Side-chain changes in a minibinder against NADH-quinone oxidoreductase

The target was an NADH-quinone oxidoreductase from Negativicutes, possibly just one domain of it, and the binder was a 70-residue miniprotein. All structures and changes in binding described here were predicted, and none was measured.

Target sequence: MSRKYLNKVLLGKIENIFKDSVEFIGEEDSPAILTDAKHLLDVLTYLKKEPAIWLNMLSNETAVDYPEYYEMVYHLYSQMVGHTVVVKVRLPKENPVVPSITKIWQSADFQEREIYDLMGIIFEGHSNLKRILLPDDFEGHPLQKNFKALKRETGC

Starting design: EEDFSEEQFEILEALLDKYKEEIREKIKEYMEARESGKSDEEIDKAYEKLQEVLNEMRKERPKLYYLFPN

A model of the two together, with the target as the first chain:
Amino acid sequence: MSRKYLNKVLLGKIENIFKDSVEFIGEEDSPAILTDAKHLLDVLTYLKKEPAIWLNMLSNETAVDYPEYYEMVYHLYSQMVGHTVVVKVRLPKENPVVPSITKIWQSADFQEREIYDLMGIIFEGHSNLKRILLPDDFEGHPLQKNFKALKRETGC
Amino acid sequence: EEDFSEEQFEILEALLDKYKEEIREKIKEYMEARESGKSDEEIDKAYEKLQEVLNEMRKERPKLYYLFPN
């Protein structure tokens, strides 16, 4: 399947609606949309529901640990129109909180739990934000680059 | 279309269960390498092995979404 990025007319429409709440970054022909935690749900809801855009599928949701921040990365795709876009949000490491997008795409449920479990990012509004890979009593988030293994004083 | 059914969630959970023990093992190996003061190369190798298993699981997850589109 050949995939294409949102065209410039649609990008201009997004910019006009969200103005300073979004920024286009990366390659000029296929920019990612950078937004913040405060505006994320409004941006994503618009991208899903706007008929000419209609990003009905969350293809992947990941997080990247950069020196100064965590970056959430949302890969969105329209099965009907056949185009794609990447949305990004940067979170402070001392308070890595972002809204859950499960009310927009329920497929995000397990992906958010995986990211929480391993990286420690908090997804506000997730109905069941618990570890999904590590044991419930595991302490810490081992894929953080600054993680230090905690010794278990009680044996479990 | 907007929500996964109970059956779809059970299928996703079964996928997680398929990989869970191997992922936990690789996490332990990675953490032990960091704690025991192994070389950066050995730590990176353990990290790469962990990422390989995670990526195998992650590649299967979208395939399940296509089975239950919308």

The starting design lay against the target with two helices and an N-terminal loop. The loop and the start of helix 1 covered target Gln106 to Phe110, and the rest of that helix followed a largely hydrophobic stretch from target Ile132 to Phe147. Helix 2 met target Leu143, Leu118, Glu114, Gln111, Ser107 and Met57. Each mutant was made from the best design so far, the incumbent, and compared with it.

Mutant 1 combined Tyr47Asn and Arg61Lys in helix 2. Tyr47 had grazed target Leu143, while Arg61 had packed against target Gln111 and formed a salt bridge with Glu114. This binder was a weaker predicted hit than the incumbent. Asn47 found no steady partner, and Lys61 only brushed target Ser107 and Gln111. Lysine kept the charge but perhaps lacked the reach for Glu114, although the cost could not be assigned to either mutation alone.

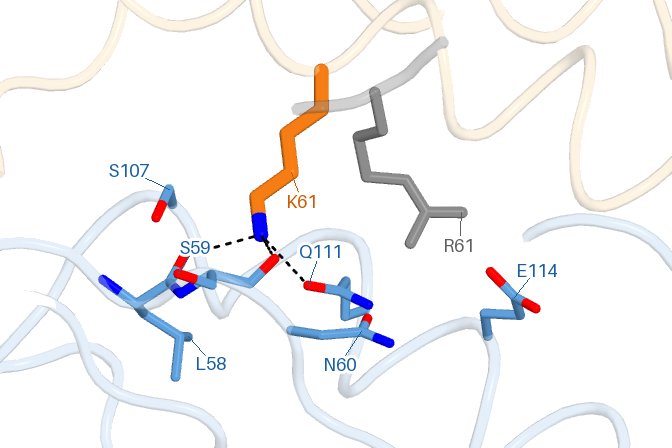
Arg61Lys near target Ser107, Gln111 and Glu114, with the old side chain gray, the new one orange and target residues blue. Throughout, dashed lines are the polar contacts of just the one model drawn; some don't hold up in repeat predictions, and the text doesn't count them.

Mutant 2 carried Arg61Tyr, replacing the same partner of target Gln111 and Glu114 with an aromatic residue. Predicted affinity was conserved. Tyr61 packed against target Phe110 and Gln111 and hydrogen-bonded to Glu114, while binder Glu13 gained a salt bridge with target Arg113. A positive charge was apparently dispensable when the side chain could still reach the glutamate.

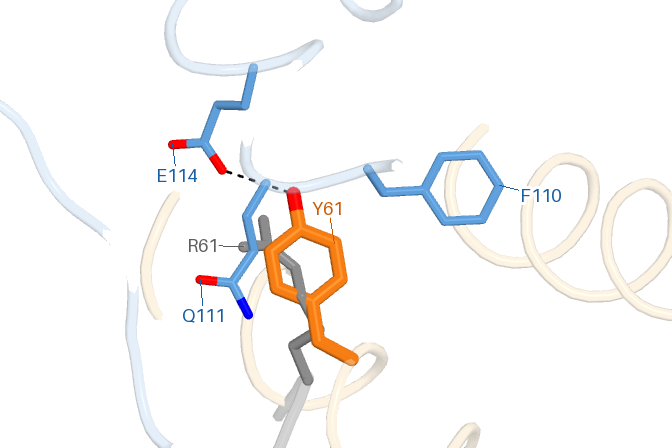
Arg61Tyr with target Phe110, Gln111 and Glu114.

Mutant 3 introduced Met31Phe in helix 1, where methionine had rested on target Phe138, Pro142 and Phe147. The modelled complex appeared less stable than the incumbent. Phe31 kept target Phe147 and reached Ala149, but left the other two. A rigid ring probably fitted this hydrophobic patch less well than a flexible chain.

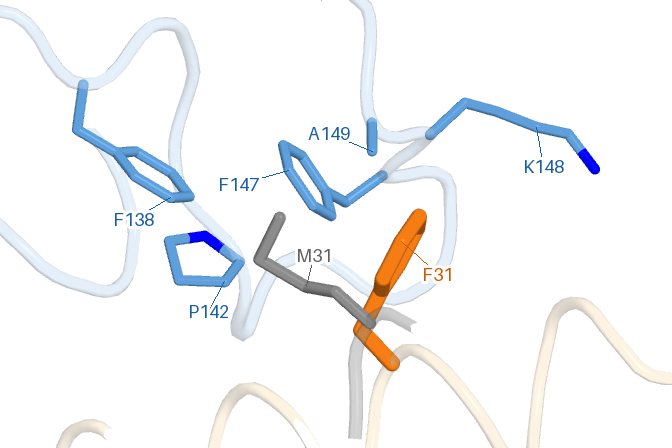
Met31Phe with target Phe138, Pro142, Phe147 and Ala149.

Mutant 4 made the change Arg58Pro in helix 2, at a residue salt-bridged to target Glu114. The predicted bond with the target was far weaker than in the incumbent. The binder could not be placed reliably, so no new contacts could be read. Proline removes both the charge and a backbone hydrogen-bond donor, so a distorted helix may have compounded the loss of the salt bridge.

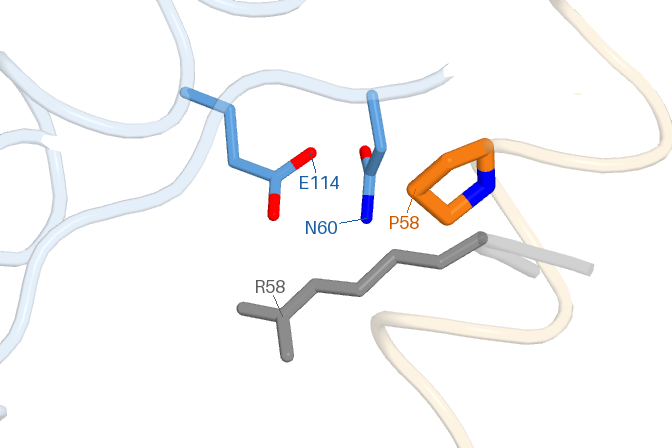
Arg58Pro with target Asn60 and Glu114.

Mutant 5 shortened a side chain in the N-terminal loop with Glu2Asp. Glu2 had only skimmed target Gln106. The binder was predicted to be a hit comparable to the incumbent. Asp2 made the same faint contact, suggesting that little depended on it.

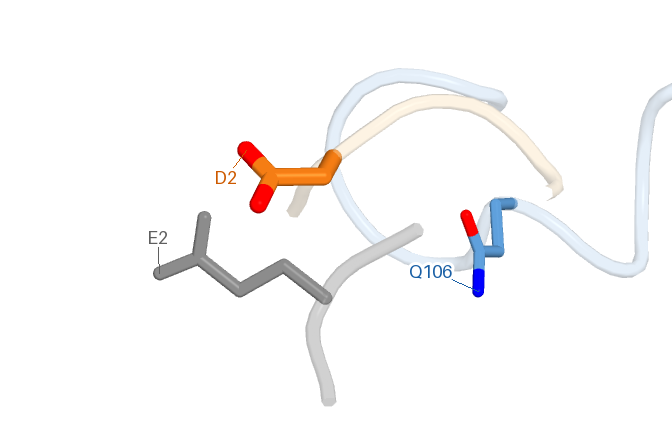
Glu2Asp beside target Gln106, with the old binder laid onto the new pose.

Mutant 6 carried Tyr65Asn in helix 2. The tyrosine had packed against target Met57 and Ser107 and hydrogen-bonded to Gln111 and the Ser107 backbone. Computed affinity was essentially unchanged. Asn65 merely grazed target Met57, so the contacts did not explain why so much could be given up.

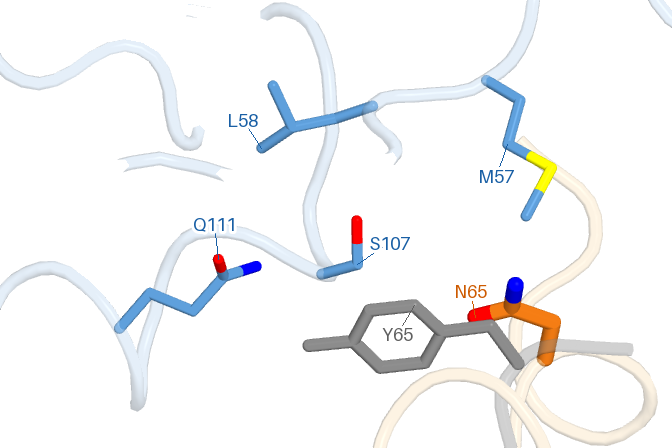
Tyr65Asn with target Met57, Ser107 and Gln111.

Mutant 7 introduced Phe9Met in helix 1, where the ring had lain against target Gln106, Asp109 and Phe110. The modelled complex appeared as stable as the incumbent. Met9 retained only target Phe110, and that hydrophobic contact may have been sufficient.

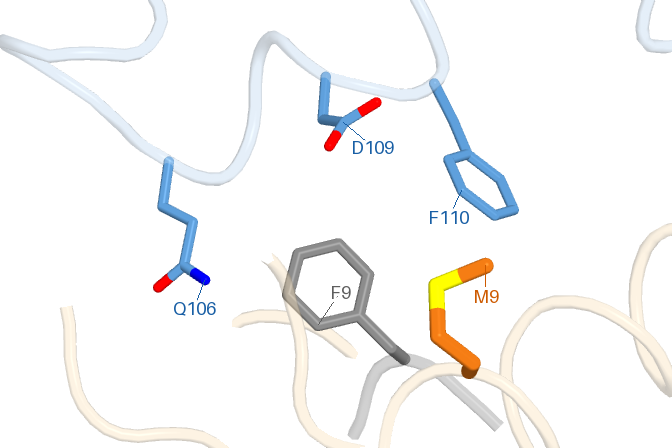
Phe9Met with target Gln106, Asp109 and Phe110.

Mutant 8 placed Pro69Phe at the end of helix 2, where proline had no lasting contact with the target. The predicted bond was stronger, and this mutant became the incumbent. Phe69 lightly touched target Asn56, Met57 and Gln79, and binder Glu2 gained a salt bridge with target Lys48. Such light contacts explained little; removing proline may also have let the helix end settle better.

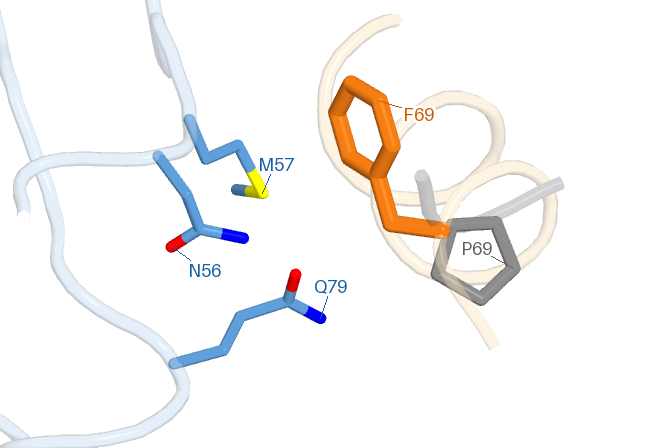
Pro69Phe with target Asn56, Met57 and Gln79.

Mutant 9 carried Glu2Asn, neutralizing the loop residue now paired with target Lys48. It was a comparable predicted hit to the incumbent. Asn2 lost the salt bridge and just brushed target Gln106. That ion pair was therefore unlikely to account for the preceding gain.

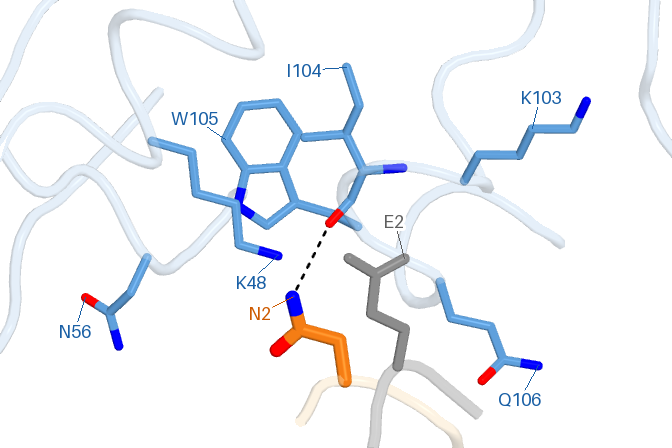
Glu2Asn with target Lys48, Trp105 and Gln106.

Mutant 10 enlarged a helix 2 ring with Tyr65Trp. In the incumbent, Tyr65 packed against target Ser107 and hydrogen-bonded to its backbone. Predicted affinity was conserved. Trp65 packed against target Met57 and Ser107 and bonded to the Leu58 backbone instead. With asparagine also accepted, the position seemed indifferent to size.

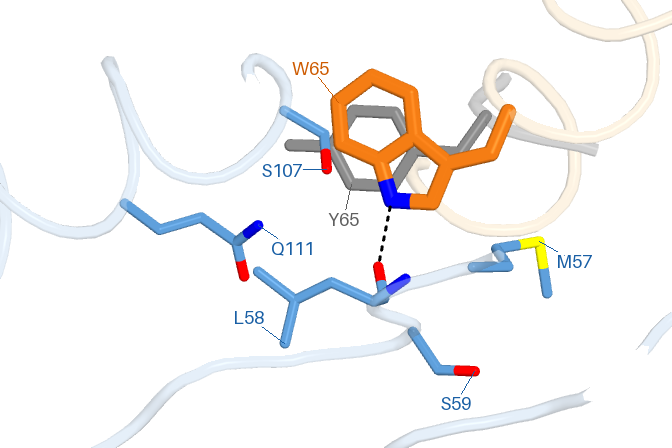
Tyr65Trp with target Met57, Leu58 and Ser107.

Mutant 11 introduced Pro62Ile in helix 2, where proline had been in faint contact with target Met57 and Ser59. The modelled complex appeared more stable, and it became the incumbent. Ile62 packed against target Asn60. A larger nonpolar side chain probably bridged the gap to this strand, and a restored backbone amide may have helped the helix.

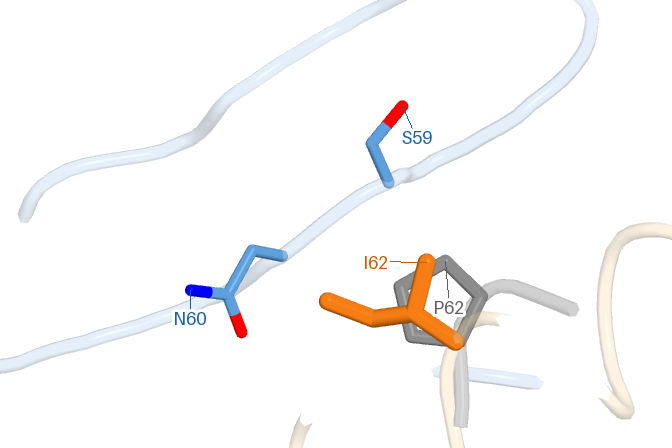
Pro62Ile with target Ser59 and Asn60.

Mutant 12 paired Glu1Trp with Ile62Pro. Glu1, in the loop, had no steady partner, and Ile62 had rested on target Asn60. The predicted bond was weaker than in the incumbent. Trp1 packed against target Asn56, but Pro62 again only grazed target Met57 and Ser59, and binder Phe69 lost its packing on target Met57. Mutant 11 made proline the likelier cause, though the effect of tryptophan was not isolated.

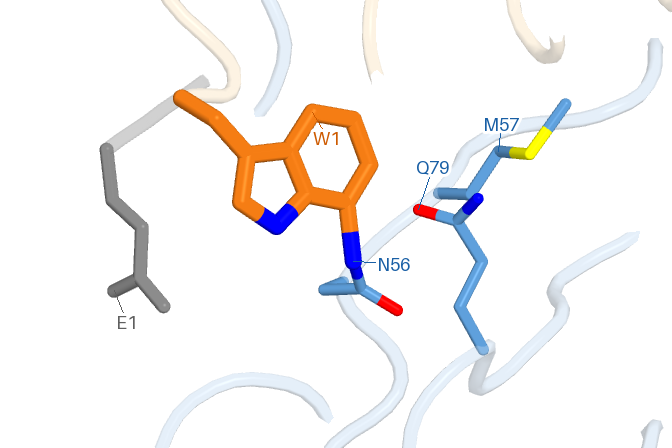
Glu1Trp with target Asn56, Met57 and Gln79, with the old binder laid onto the new pose.

Mutant 13 combined Arg34Tyr and Glu35Gln in helix 1 with Phe69Met. Arg34 had hydrogen-bonded to the target backbone at Pro142, Gln144 and Lys145, Glu35 had skimmed target Lys151, and Phe69 had packed against target Met57. The binder was a comparable predicted hit. Tyr34 lay against target Phe147, Lys148 and Lys151, Gln35 stayed marginal, and Met69 packed against target Asn56 and Met57. New packing may have offset the lost hydrogen bonds.

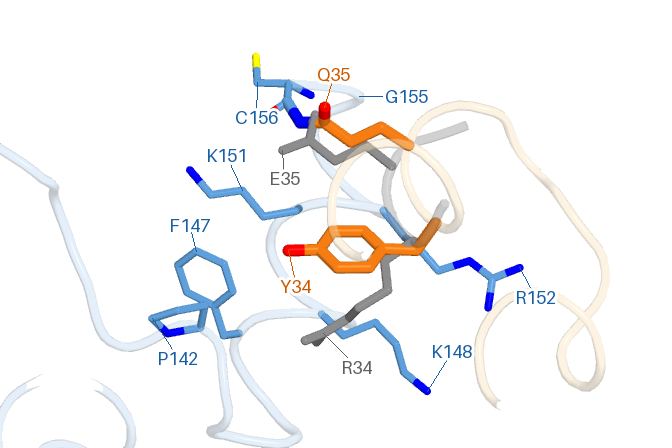
Arg34Tyr and Glu35Gln with target Pro142, Phe147, Lys148 and Lys151.

Mutant 14 carried Leu16Phe and Arg34Trp, both in helix 1. Leu16 had contacted target Ile132 and Leu133, and Arg34 had held the target backbone as before. Computed affinity stayed about level. Phe16 added target Phe110, while Trp34 settled on target Phe147, Lys148 and Lys151. Again, packing seemed to substitute for hydrogen bonding without a net gain.

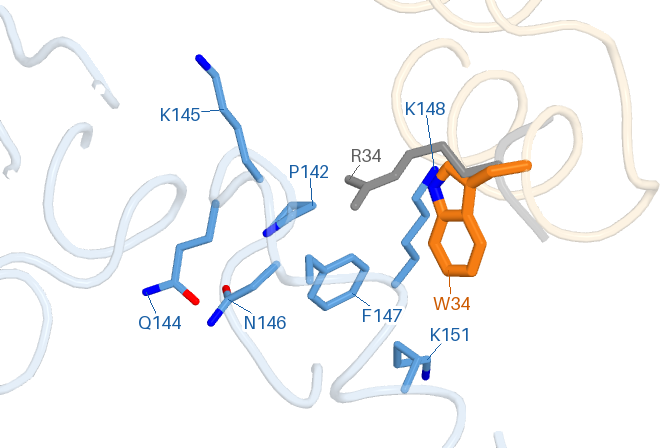
Arg34Trp with target Pro142, Gln144, Lys145, Phe147, Lys148 and Lys151.

Mutant 15 introduced Ile62Met at the helix 2 residue that touched target Asn60. The modelled complex appeared as stable as the incumbent. Met62 packed against target Ser59 instead. The benefit here probably came from having a sizeable nonpolar residue in place of proline, more than from a particular contact.

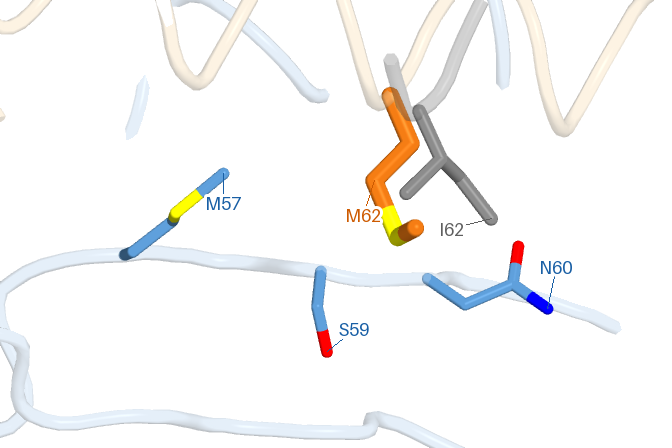
Ile62Met with target Met57, Ser59 and Asn60.

Mutant 16 combined Phe4Leu, Phe9Tyr and Arg34Ile. Phe4, in the loop, had packed against target Ser107 and bonded through its backbone to Gln106. Phe9 had touched target Gln106 and Phe110, and Arg34 had held the target backbone. The predicted bond was stronger, and all three mutations passed into the new incumbent. Leu4 kept the backbone bond and packed against target Gln106. Tyr9 stayed on target Phe110 and hydrogen-bonded to Asp109, a natural partner for its hydroxyl. Ile34 covered target Phe147, Lys148 and Lys151, whose lysine stems offer nonpolar surface. The aromatics at position 34 had reached the same residues, so that packing alone did not explain the gain, and no single mutation could be credited.

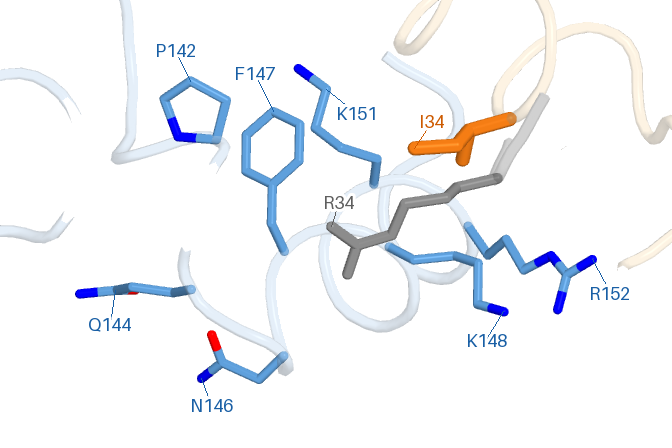
Arg34Ile with target Pro142, Phe147, Lys148 and Lys151.

Mutant 17 paired Ile27Val in helix 1 with Tyr66Phe in helix 2. Ile27 had packed against target Leu134, Phe138 and Pro142, and Tyr66 against target Met57 and Tyr77. This binder was a stronger predicted hit, and both mutations were kept. The smaller side chains retained the same partners, while binder Glu1 gained packing on target Trp105 and hydrogen bonds to the Leu58 and Ser107 backbone. Trimming may have let the binder seat differently, but the local contacts did not show why, or which mutation mattered.

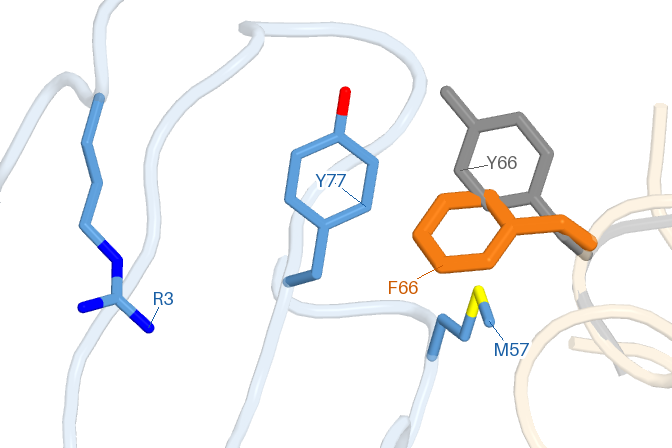
Tyr66Phe with target Arg3, Met57 and Tyr77.

Mutant 17 was the best design overall, with a confidently modelled interface and far better predicted binding than the start. It carried Phe4Leu, Phe9Tyr, Ile27Val, Arg34Ile, Pro62Ile, Tyr66Phe and Pro69Phe.

Final design: EEDLSEEQYEILEALLDKYKEEIREKVKEYMEAIESGKSDEEIDKAYEKLQEVLNEMRKERIKLYFLFFN

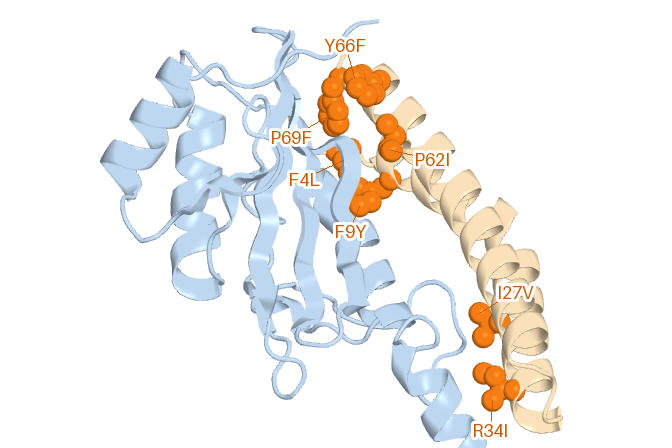
The whole final complex, with the target pale blue, the binder pale orange and side chains that differ from the start as orange spheres.

The predictions favored a broad nonpolar face with a few polar anchors. Binder positions 9, 12 and 16 covered target Phe110, with tyrosine at 9 also reaching Asp109. Positions 23, 27, 31 and 34 followed the target from Leu133 to Lys151, and the best combination had valine at 27, flexible methionine at 31 and isoleucine at 34. On helix 2, Leu50 and Leu54 covered target Leu143 and Leu118. Target Glu114 was well served by arginine at 58 and by arginine or tyrosine at 61. Sizeable nonpolar residues at 62, 66 and 69 suited the target surface around Met57, Asn60 and Tyr77, whereas positions 2 and 65 were permissive. The predictions argued against proline at 58, 62 or 69, phenylalanine at 31, and the pairing of asparagine at 47 with lysine at 61.